# Swapping residues in a minibinder for a pentapeptide repeat protein

The target is a pentapeptide repeat protein from Cyanophyceae.

Target sequence: MDAQELLRRYAAGERDFSKTRLRGIMLDMTDLKDINLSGADLSGADLSGADLSGADLSGADLSGARLCEGIFIKVNFSGADLSGADLTYSGIIKSNFTKAILDGAKMGGEGGVIEDSCFDKASLRGATFIMASIGHTTMRDAVLDGTSFGGDYFFSDLDLTGASLKGSDFILPEYIPPGGGRIILPDGRILGSNSSRV

Starting binder sequence: GKFRNYIDRPIRRVNNLDLSGEAKRLLKRALEIILEKLNEDDDDIIARHFRAMRGMRRFLDAATEQPGKAQELFDEYLEEYKEVLQ

Computed backbone of the complex, before any changes:
């Protein structure tokens, strides 16, 4: 199915495109709210600037997809393969990445945000969070081995209980500024918003 | 505070641009409105203002790369930022 056919059917009210073969499809800057793409093959797709709010992408193959500058409010990415995907500058809000594979994915960027989202049990090996803004987000039992955060990132209320950070450049600040919330470390220790030290 | 640091970073960039005080004030007000709207419980409002933030980032990037043209670039993008002032 090509982009023109998909968009025609979507405009006609269709929402179920589950398990569809859409490899390399060009859907940049489209409004695809509430679309069901669960289990679809979207490897190498261009979804840059798309609005996928309310979409079901559970179990989809999004490996190498361009998802930069996207709007992802209440998106189900559970179990999706986002290996090497570009999610930079995207609004990721109230979205579910439980058990997703984000190995080598790019996230963050000034203008991008991760808020109210769940990455529990996700694999994020070698993912980047350069200039990320992450808040009210859980990554319990996630694998963040080899991740790159760089120097200009921010966290507010981040739960890393059971997570792995082997080889990550994640360095806790000397203190958490007022309003920064709590960070729960992999071993369960809690750093508070009251300028706690590690 | 959801989104505070997301907004504070662009505010710092606005302060450093070669813009009139009035242009800086307008941009910072637009950013505070975006912050307020991103915290609402309406997904369409959130999406609209996240798109507004994309336009702001593109302006800030262009003005940073061409500092002597910041006011001209601001005038070009003014219509996008006026939408968030309401």
């Amino acid at each position: 199915m090509d982009a023109q056919e998909l968009l025609r059917r979507y405009a006609a009210g269709e929402r179920d495109f589950s398990k569809t073969r859409l490899r390399g499809i060009m859907l940049d800057m489209t409004d695809l709210k509430d679309i069901n793409l669960s289990g679809a093959d979207l490897s190498g797709a261009d979804l840059s600037g798309a609005d996928l709010s309310g979409a079901d992408l559970s179990g989809a193959d999004l490996s190498g997809a361009r998802l930069c500058e996207g709007i992802f409010i209440k998106v189900n990415f559970s179990g999706a393969d986002l290996s090497g995907a570009d999610l930079t500058y995207s609004g990721i809000i109230k979205s579910n990445f439980t058990k997703a594979i984000l190995d080598g994915a790019k996230m963050g960027g000034e203008g991008g945000v991760i808020e109210d989202s769940c990455f529990d049990k996700a694999s994020l090996r070698g993912a980047t969070f350069i200039m990320a803004s992450i808040g009210h987000t859980t990554m319990r039992d996630a694998v963040l081995d080899g991740t790159s955060f760089g120097g200009d990132y921010f966290f507010s209320d981040l739960d890393l209980t059971g997570a792995s950070l082997k080889g990550s450049d994640f360095i806790l600040p000397e203190y958490i500024p007022p309003g920064g919330g709590r960070i729960i470390l992999p071993d369960g220790r809690i750093l508070g918003s009251n300028s706690s030290r590690v | 505070g959801k989104f505070r640091n997301y907004i504070d970073r662009p505010i710092r960039r606005v302060n450093n641009l070669d813009l009139s005080g009035e242009a800086k004030r307008l941009l910072k007000r637009a950013l505070e409105i975006i912050l307020e709207k991103l915290n609402e419980d309406d997904d369409d409002i959130i999406a609209r203002h996240f798109r507004a933030m994309r336009g702001m980032r593109r302006f800030l990037d262009a003005a940073t790369e061409q500092p002597g043209k910041a006011q001209e670039l601001f005038d070009e993008y003014l219509e996008e930022y006026k939408e968030v002032l309401q």

All structures here are computed, and every effect on binding is an estimate that no experiment has tested.

1. Suppose someone makes the swap N5R in the binder's first helix. Would that be an upgrade for binding? Prediction: yes, an upgrade over the start. Both side chains rest against target F154, but arginine is longer and its charged tip can pair well with an aromatic ring, which may help. Nearby, binder R9 gains a salt bridge to target E110 and binder P10 meets the same residue, though a few other contacts lapse. This variant becomes the reference, the best design so far, on which the next is built.

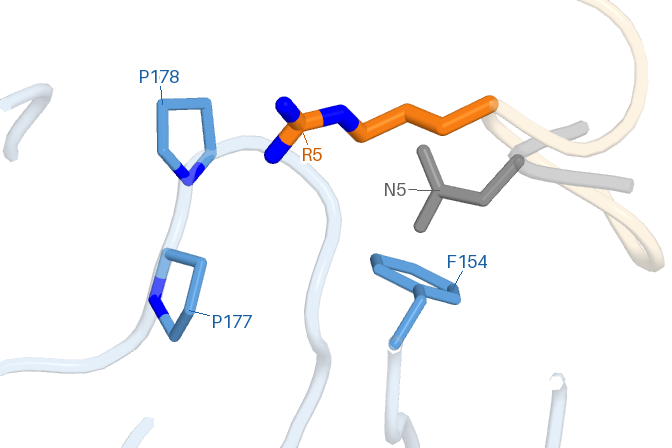
Binder swap N5R, with the old side chain gray, the new one orange, and target F154, P177 and P178 blue. Each close-up shows one of several predicted models, with close polar atoms joined by dashes; the text counts only contacts that most of the models share.

2. Does R54V, in the third helix, strengthen how the binder holds onto the target? Prediction: yes, it strengthens binding. Arginine lies against target E69 and hydrogen-bonds to its backbone, while valine keeps only the packing. Binder F50 also trades target I93 for S90, and binder R51 no longer sits near the like charge of target K33. Easing that repulsion may outweigh the lost hydrogen bond. R54V joins the reference.

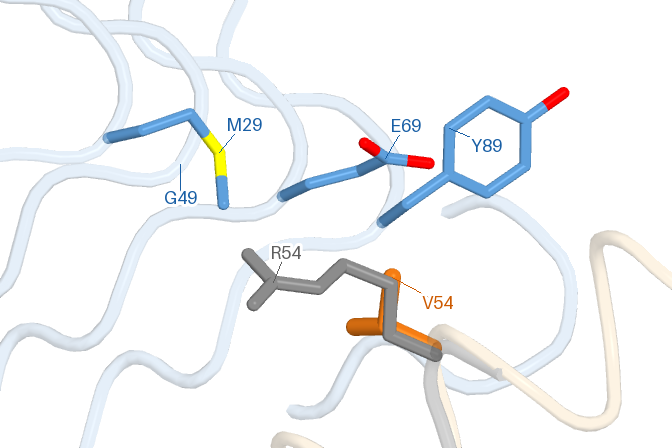
Binder swap R54V beside target M29, G49, E69 and Y89.

3. Would F3L, D43E and R51I together tighten or loosen the grip on the target? Prediction: loosen it. In the binder's opening loop, L3 keeps target F154 but exchanges H136 for V113 and E115. In the third helix, E43 retains the salt bridge to target K74 and loses the one to K94, while I51 still touches target I71 but cannot make arginine's hydrogen bond to the G49 backbone. The missing polar links are plausible causes, though no single swap can be blamed. The reference stands.

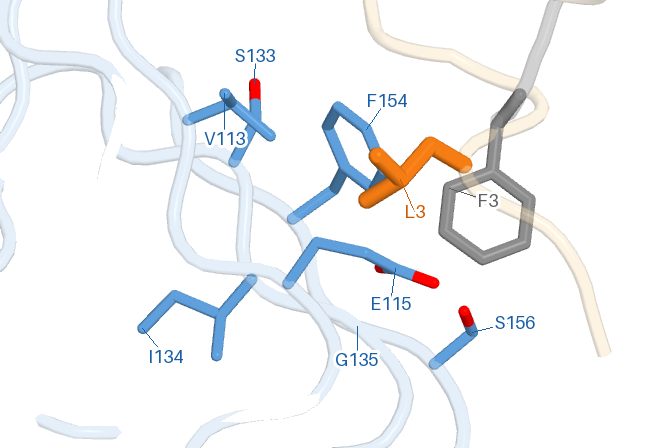
Binder swap F3L among target residues including V113, E115, F154 and S156.

4. Is the effect of F50H on affinity positive, negative, or null? Prediction: negative. From the binder's third helix, F50 covers target I71, S90, G91 and G112, where glycines leave room for a flat ring. Histidine adds hydrogen bonds to the backbone of target Y89 and G91 but loses I71 and G112. In this setting, those bonds seem not to repay the loss of nonpolar packing. The reference keeps F50.

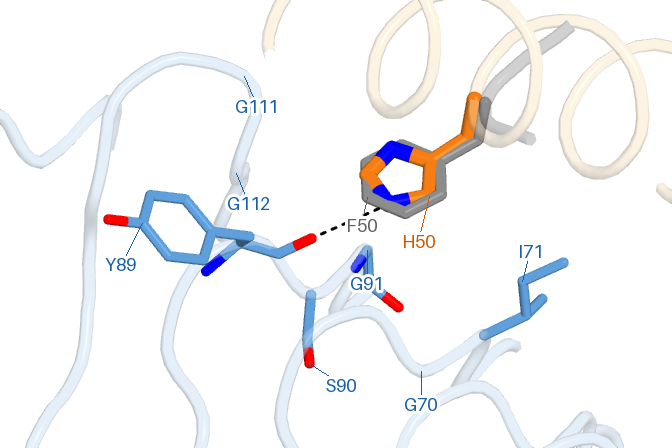
Binder swap F50H with target residues including I71, Y89, S90, G91 and G112.

5. Could R57D give the binder a tighter hold on the target? Prediction: no, a much looser hold. R57, in the third helix, forms a salt bridge with target E69 and leans on target Y89. The short aspartate does neither and only grazes target E110 and G111, while binder R9 loses its bridge to E110. Placing a negative charge near these glutamates probably turns attraction into repulsion. R57 stays.

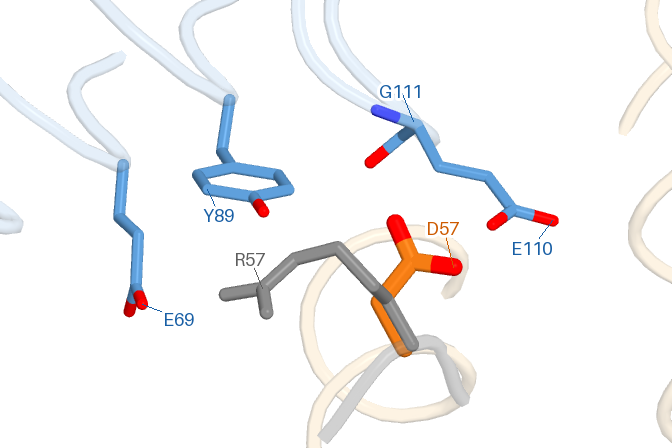
Binder swap R57D near target E69, Y89, E110 and G111.

6. Suppose the next residue along that helix is changed, with R58H. Would that be an upgrade? Prediction: no, more of a wash. Arginine's salt bridge to target E69 gives way to a hydrogen bond and packing with the same glutamate. One polar contact apparently stands in for another, suggesting that this position does not need a full positive charge. The swap is not carried forward.

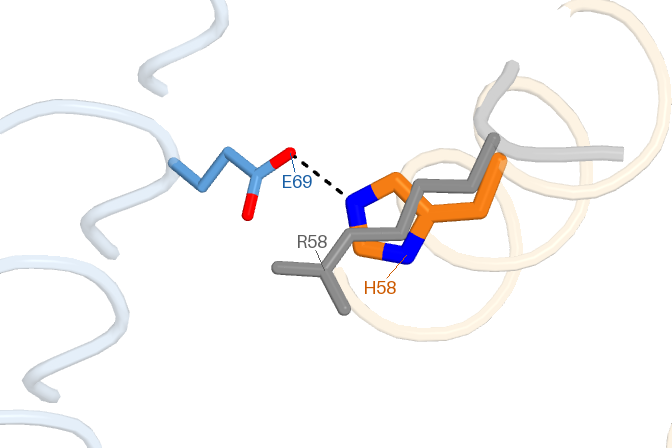
Binder swap R58H next to target E69.

7. Does combining R5G, E40S and F50H strengthen the binder's hold? Prediction: no, binding stays roughly where it is in the reference. Glycine gives up most of arginine's contact with target F154, and binder loop position 40 has no lasting partner before or after. H50 again bonds to the backbone of target Y89 and G91. Since F50H alone is a predicted loss, something seems to compensate, perhaps new backbone hydrogen bonds from binder F3 to target E115 and from binder R4 to target S133. None of these swaps is adopted here.

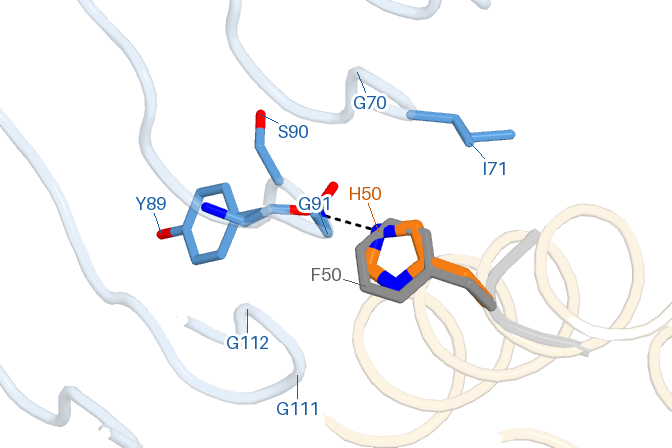
The binder's F50H swap in this variant, with target residues including I71, Y89, S90 and G91.

8. Would R57F tighten or loosen the grip? Prediction: loosen it. Phenylalanine settles against target E110 and G111, abandoning arginine's salt bridge to E69 and its contact with Y89. Binder Y6 also loses its hydrogen bond to the target G111 backbone. Taken with R57D, this suggests that charge matters at position 57: positive fares best, a neutral ring worse, and negative worst. The reference is unchanged.

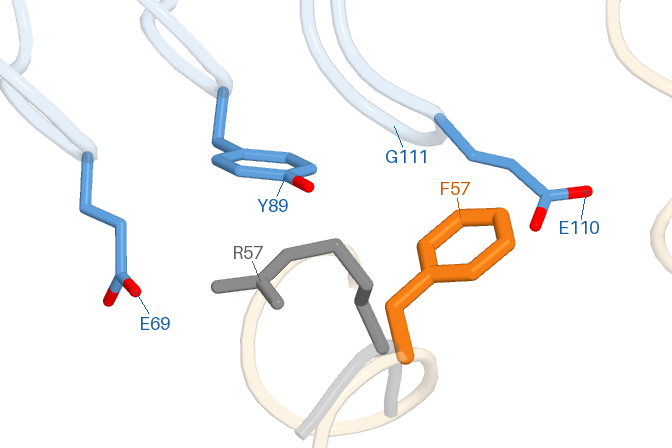
Binder swap R57F alongside target E69, Y89, E110 and G111.

9. Is the joint effect of R5S, Y6S and R58V on affinity positive, negative, or null? Prediction: strongly negative. In the reference, binder R5 touches target F154, binder Y6 lies on target G111 and bonds to its backbone, and binder R58 pairs with target E69. The variant cannot be placed reliably on the target, so its contacts are unknown. Shortening side chains on both helices may remove too much support at once, but the shares cannot be separated. The variant is set aside.

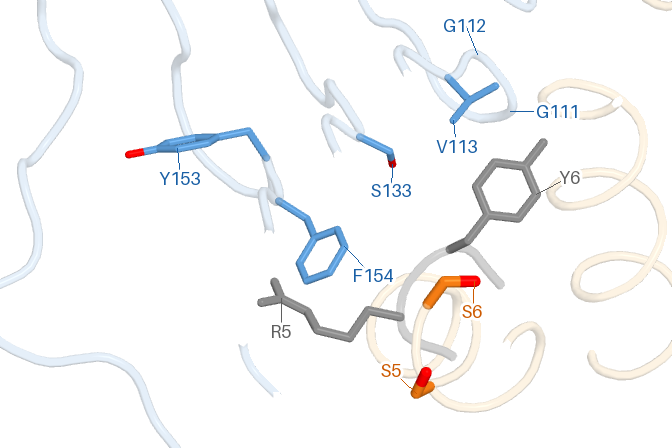
Binder swaps Y6S and R5S, laid onto the reference's pose, with target residues including G111, V113 and F154.

10. Could D43W give the binder a tighter hold? Prediction: no, a looser one. D43, early in the third helix, makes salt bridges to target K74 and K94. Tryptophan preserves the packing against target I73 and K74 and extends it to S53 and G54, but forms neither bridge. Charge pairing with these lysines appears to be worth more than extra covered surface. D43 remains.

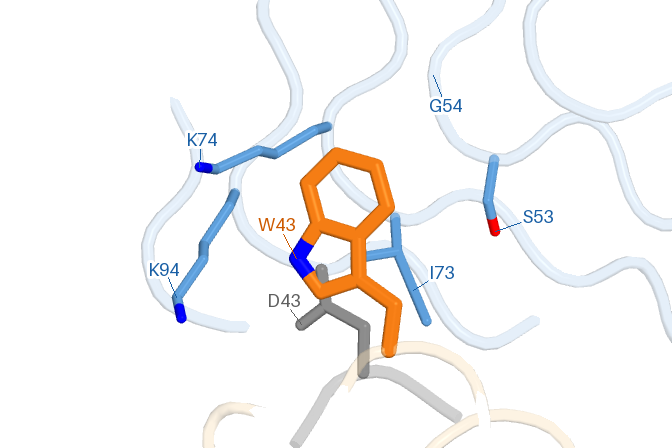
Binder swap D43W with target S53, G54, I73, K74 and K94.

11. Suppose someone puts K2V into the binder's opening loop. Would that be an upgrade for binding? Prediction: yes, an upgrade. Lysine touches target E115 without a salt bridge in the reference, so valine keeps the contact and sacrifices no ion pair. The backbone of binder G1 gains hydrogen bonds to target E115 and H136. A compact side chain may let the end of the chain sit more comfortably. K2V enters the reference.

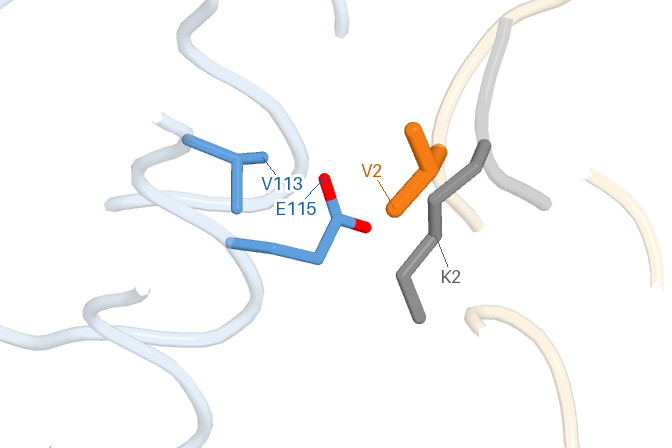
Binder swap K2V beside target V113 and E115.

12. Does R5L strengthen how the binder holds on? Prediction: no, binding gets much weaker. Leucine meets target F154 as arginine does, so that contact alone does not explain the drop. Binder G1 loses its hydrogen bonds to target E115 and H136, and binder F3 leaves target S156. The cost may be an indirect one, paid in the opening loop, which by contrast gains contacts in the variant containing R5G. The reference keeps R5.

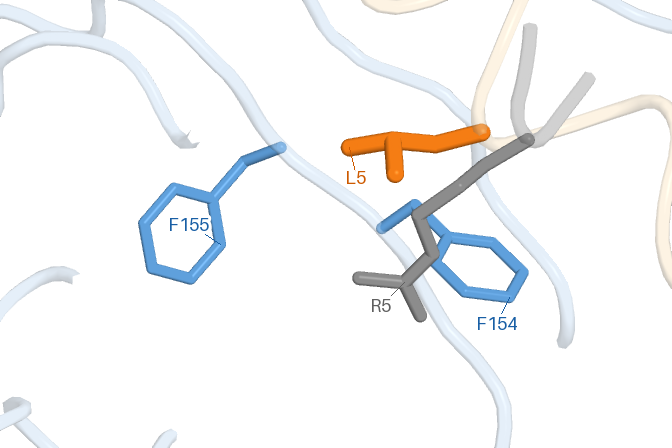
Binder swap R5L near target F154 and F155.

13. Would F3S, E40S and I46L together tighten or loosen the grip? Prediction: tighten it. Binder S3 only brushes target F154 and S156, where phenylalanine packs, and binder S40 comes faintly into contact with target K94. In the third helix, L46 keeps target I73 and also reaches I93. That wider nonpolar contact may help, as may binder Y6 meeting target V113, even though binder G1 loses its hydrogen bonds. No swap can be credited alone, and all three pass into the reference.

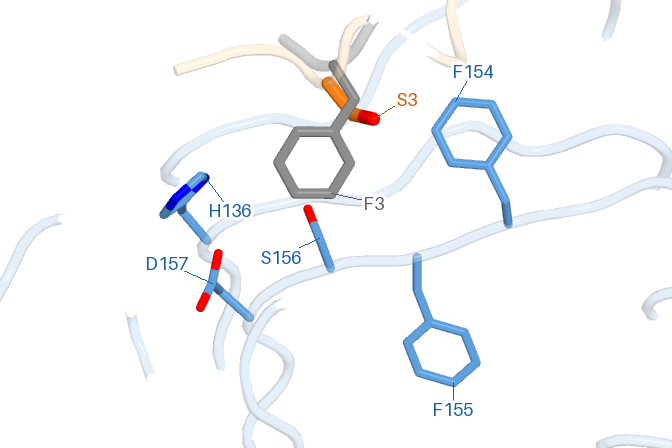
Binder swap F3S with target H136, F154, F155, S156 and D157.

14. Is the effect of D41Q on affinity positive, negative, or null? Prediction: null, or nearly so. D41, in the loop before the binder's third helix, only skims target K94, and glutamine finds no steady partner. There is probably little to lose at this edge of the interface. The reference retains D41.

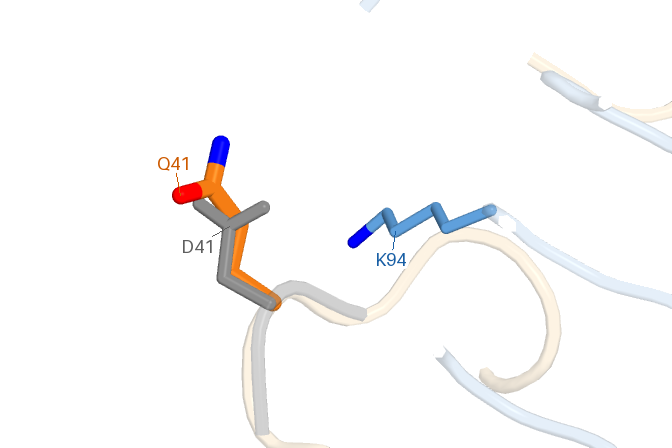
Binder swap D41Q near target K94.

15. Could V2Y give the binder a tighter hold on the target? Prediction: no, a far looser hold. Valine and tyrosine both lie against target V113 and E115, and binder S3 even gains packing with target F154, so the contacts do not account for the result. With valine also ahead of lysine, one tentative reading is that this spot suits a short side chain. V2 stays.

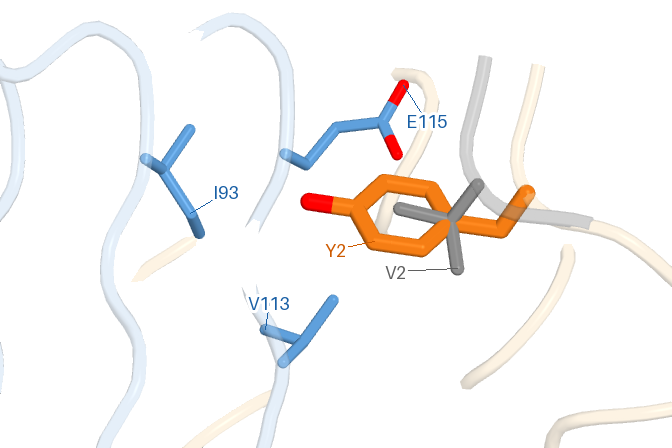
Binder swap V2Y with target I93, V113 and E115.

The best design overall is variant 13, which carries K2V, F3S, N5R, E40S, I46L and R54V. It is predicted to bind far better than the start, and its interface is modeled with confidence.

Final binder sequence: GVSRRYIDRPIRRVNNLDLSGEAKRLLKRALEIILEKLNSDDDDILARHFRAMVGMRRFLDAATEQPGKAQELFDEYLEEYKEVLQ

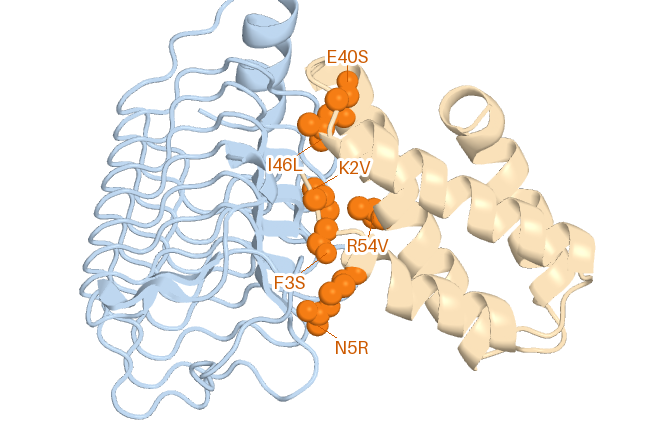
The final complex, with the target pale blue, the binder pale orange, and side chains that differ from the start as orange spheres.

What does this target want from a binder? The predictions favor matched charges around a nonpolar center. Binder R9 and R13 pair with target E110, and R9 also with target D152. Binder R57 and R58 pair with target E69, and binder D43 with target K74. Arginine at 57 and aspartate at 43 have direct support from single swaps, whereas position 58 also accepts histidine. The roles of R9 and R13 rest on modeled contacts alone.

In the center, the favored design sets binder L46, A47 and F50 against target I71, I73, I93 and V113, and lays the rings of binder F50 and Y6 over target G91 and G111. The predictions also prefer compact valines at binder positions 2 and 54, and arginine at position 5 beside target F154. They argue most strongly against aspartate at binder position 57, leucine at 5, tyrosine at 2, and shortening 5, 6 and 58 together. They also disfavor phenylalanine at 57, tryptophan at 43, and histidine at 50 as a lone swap.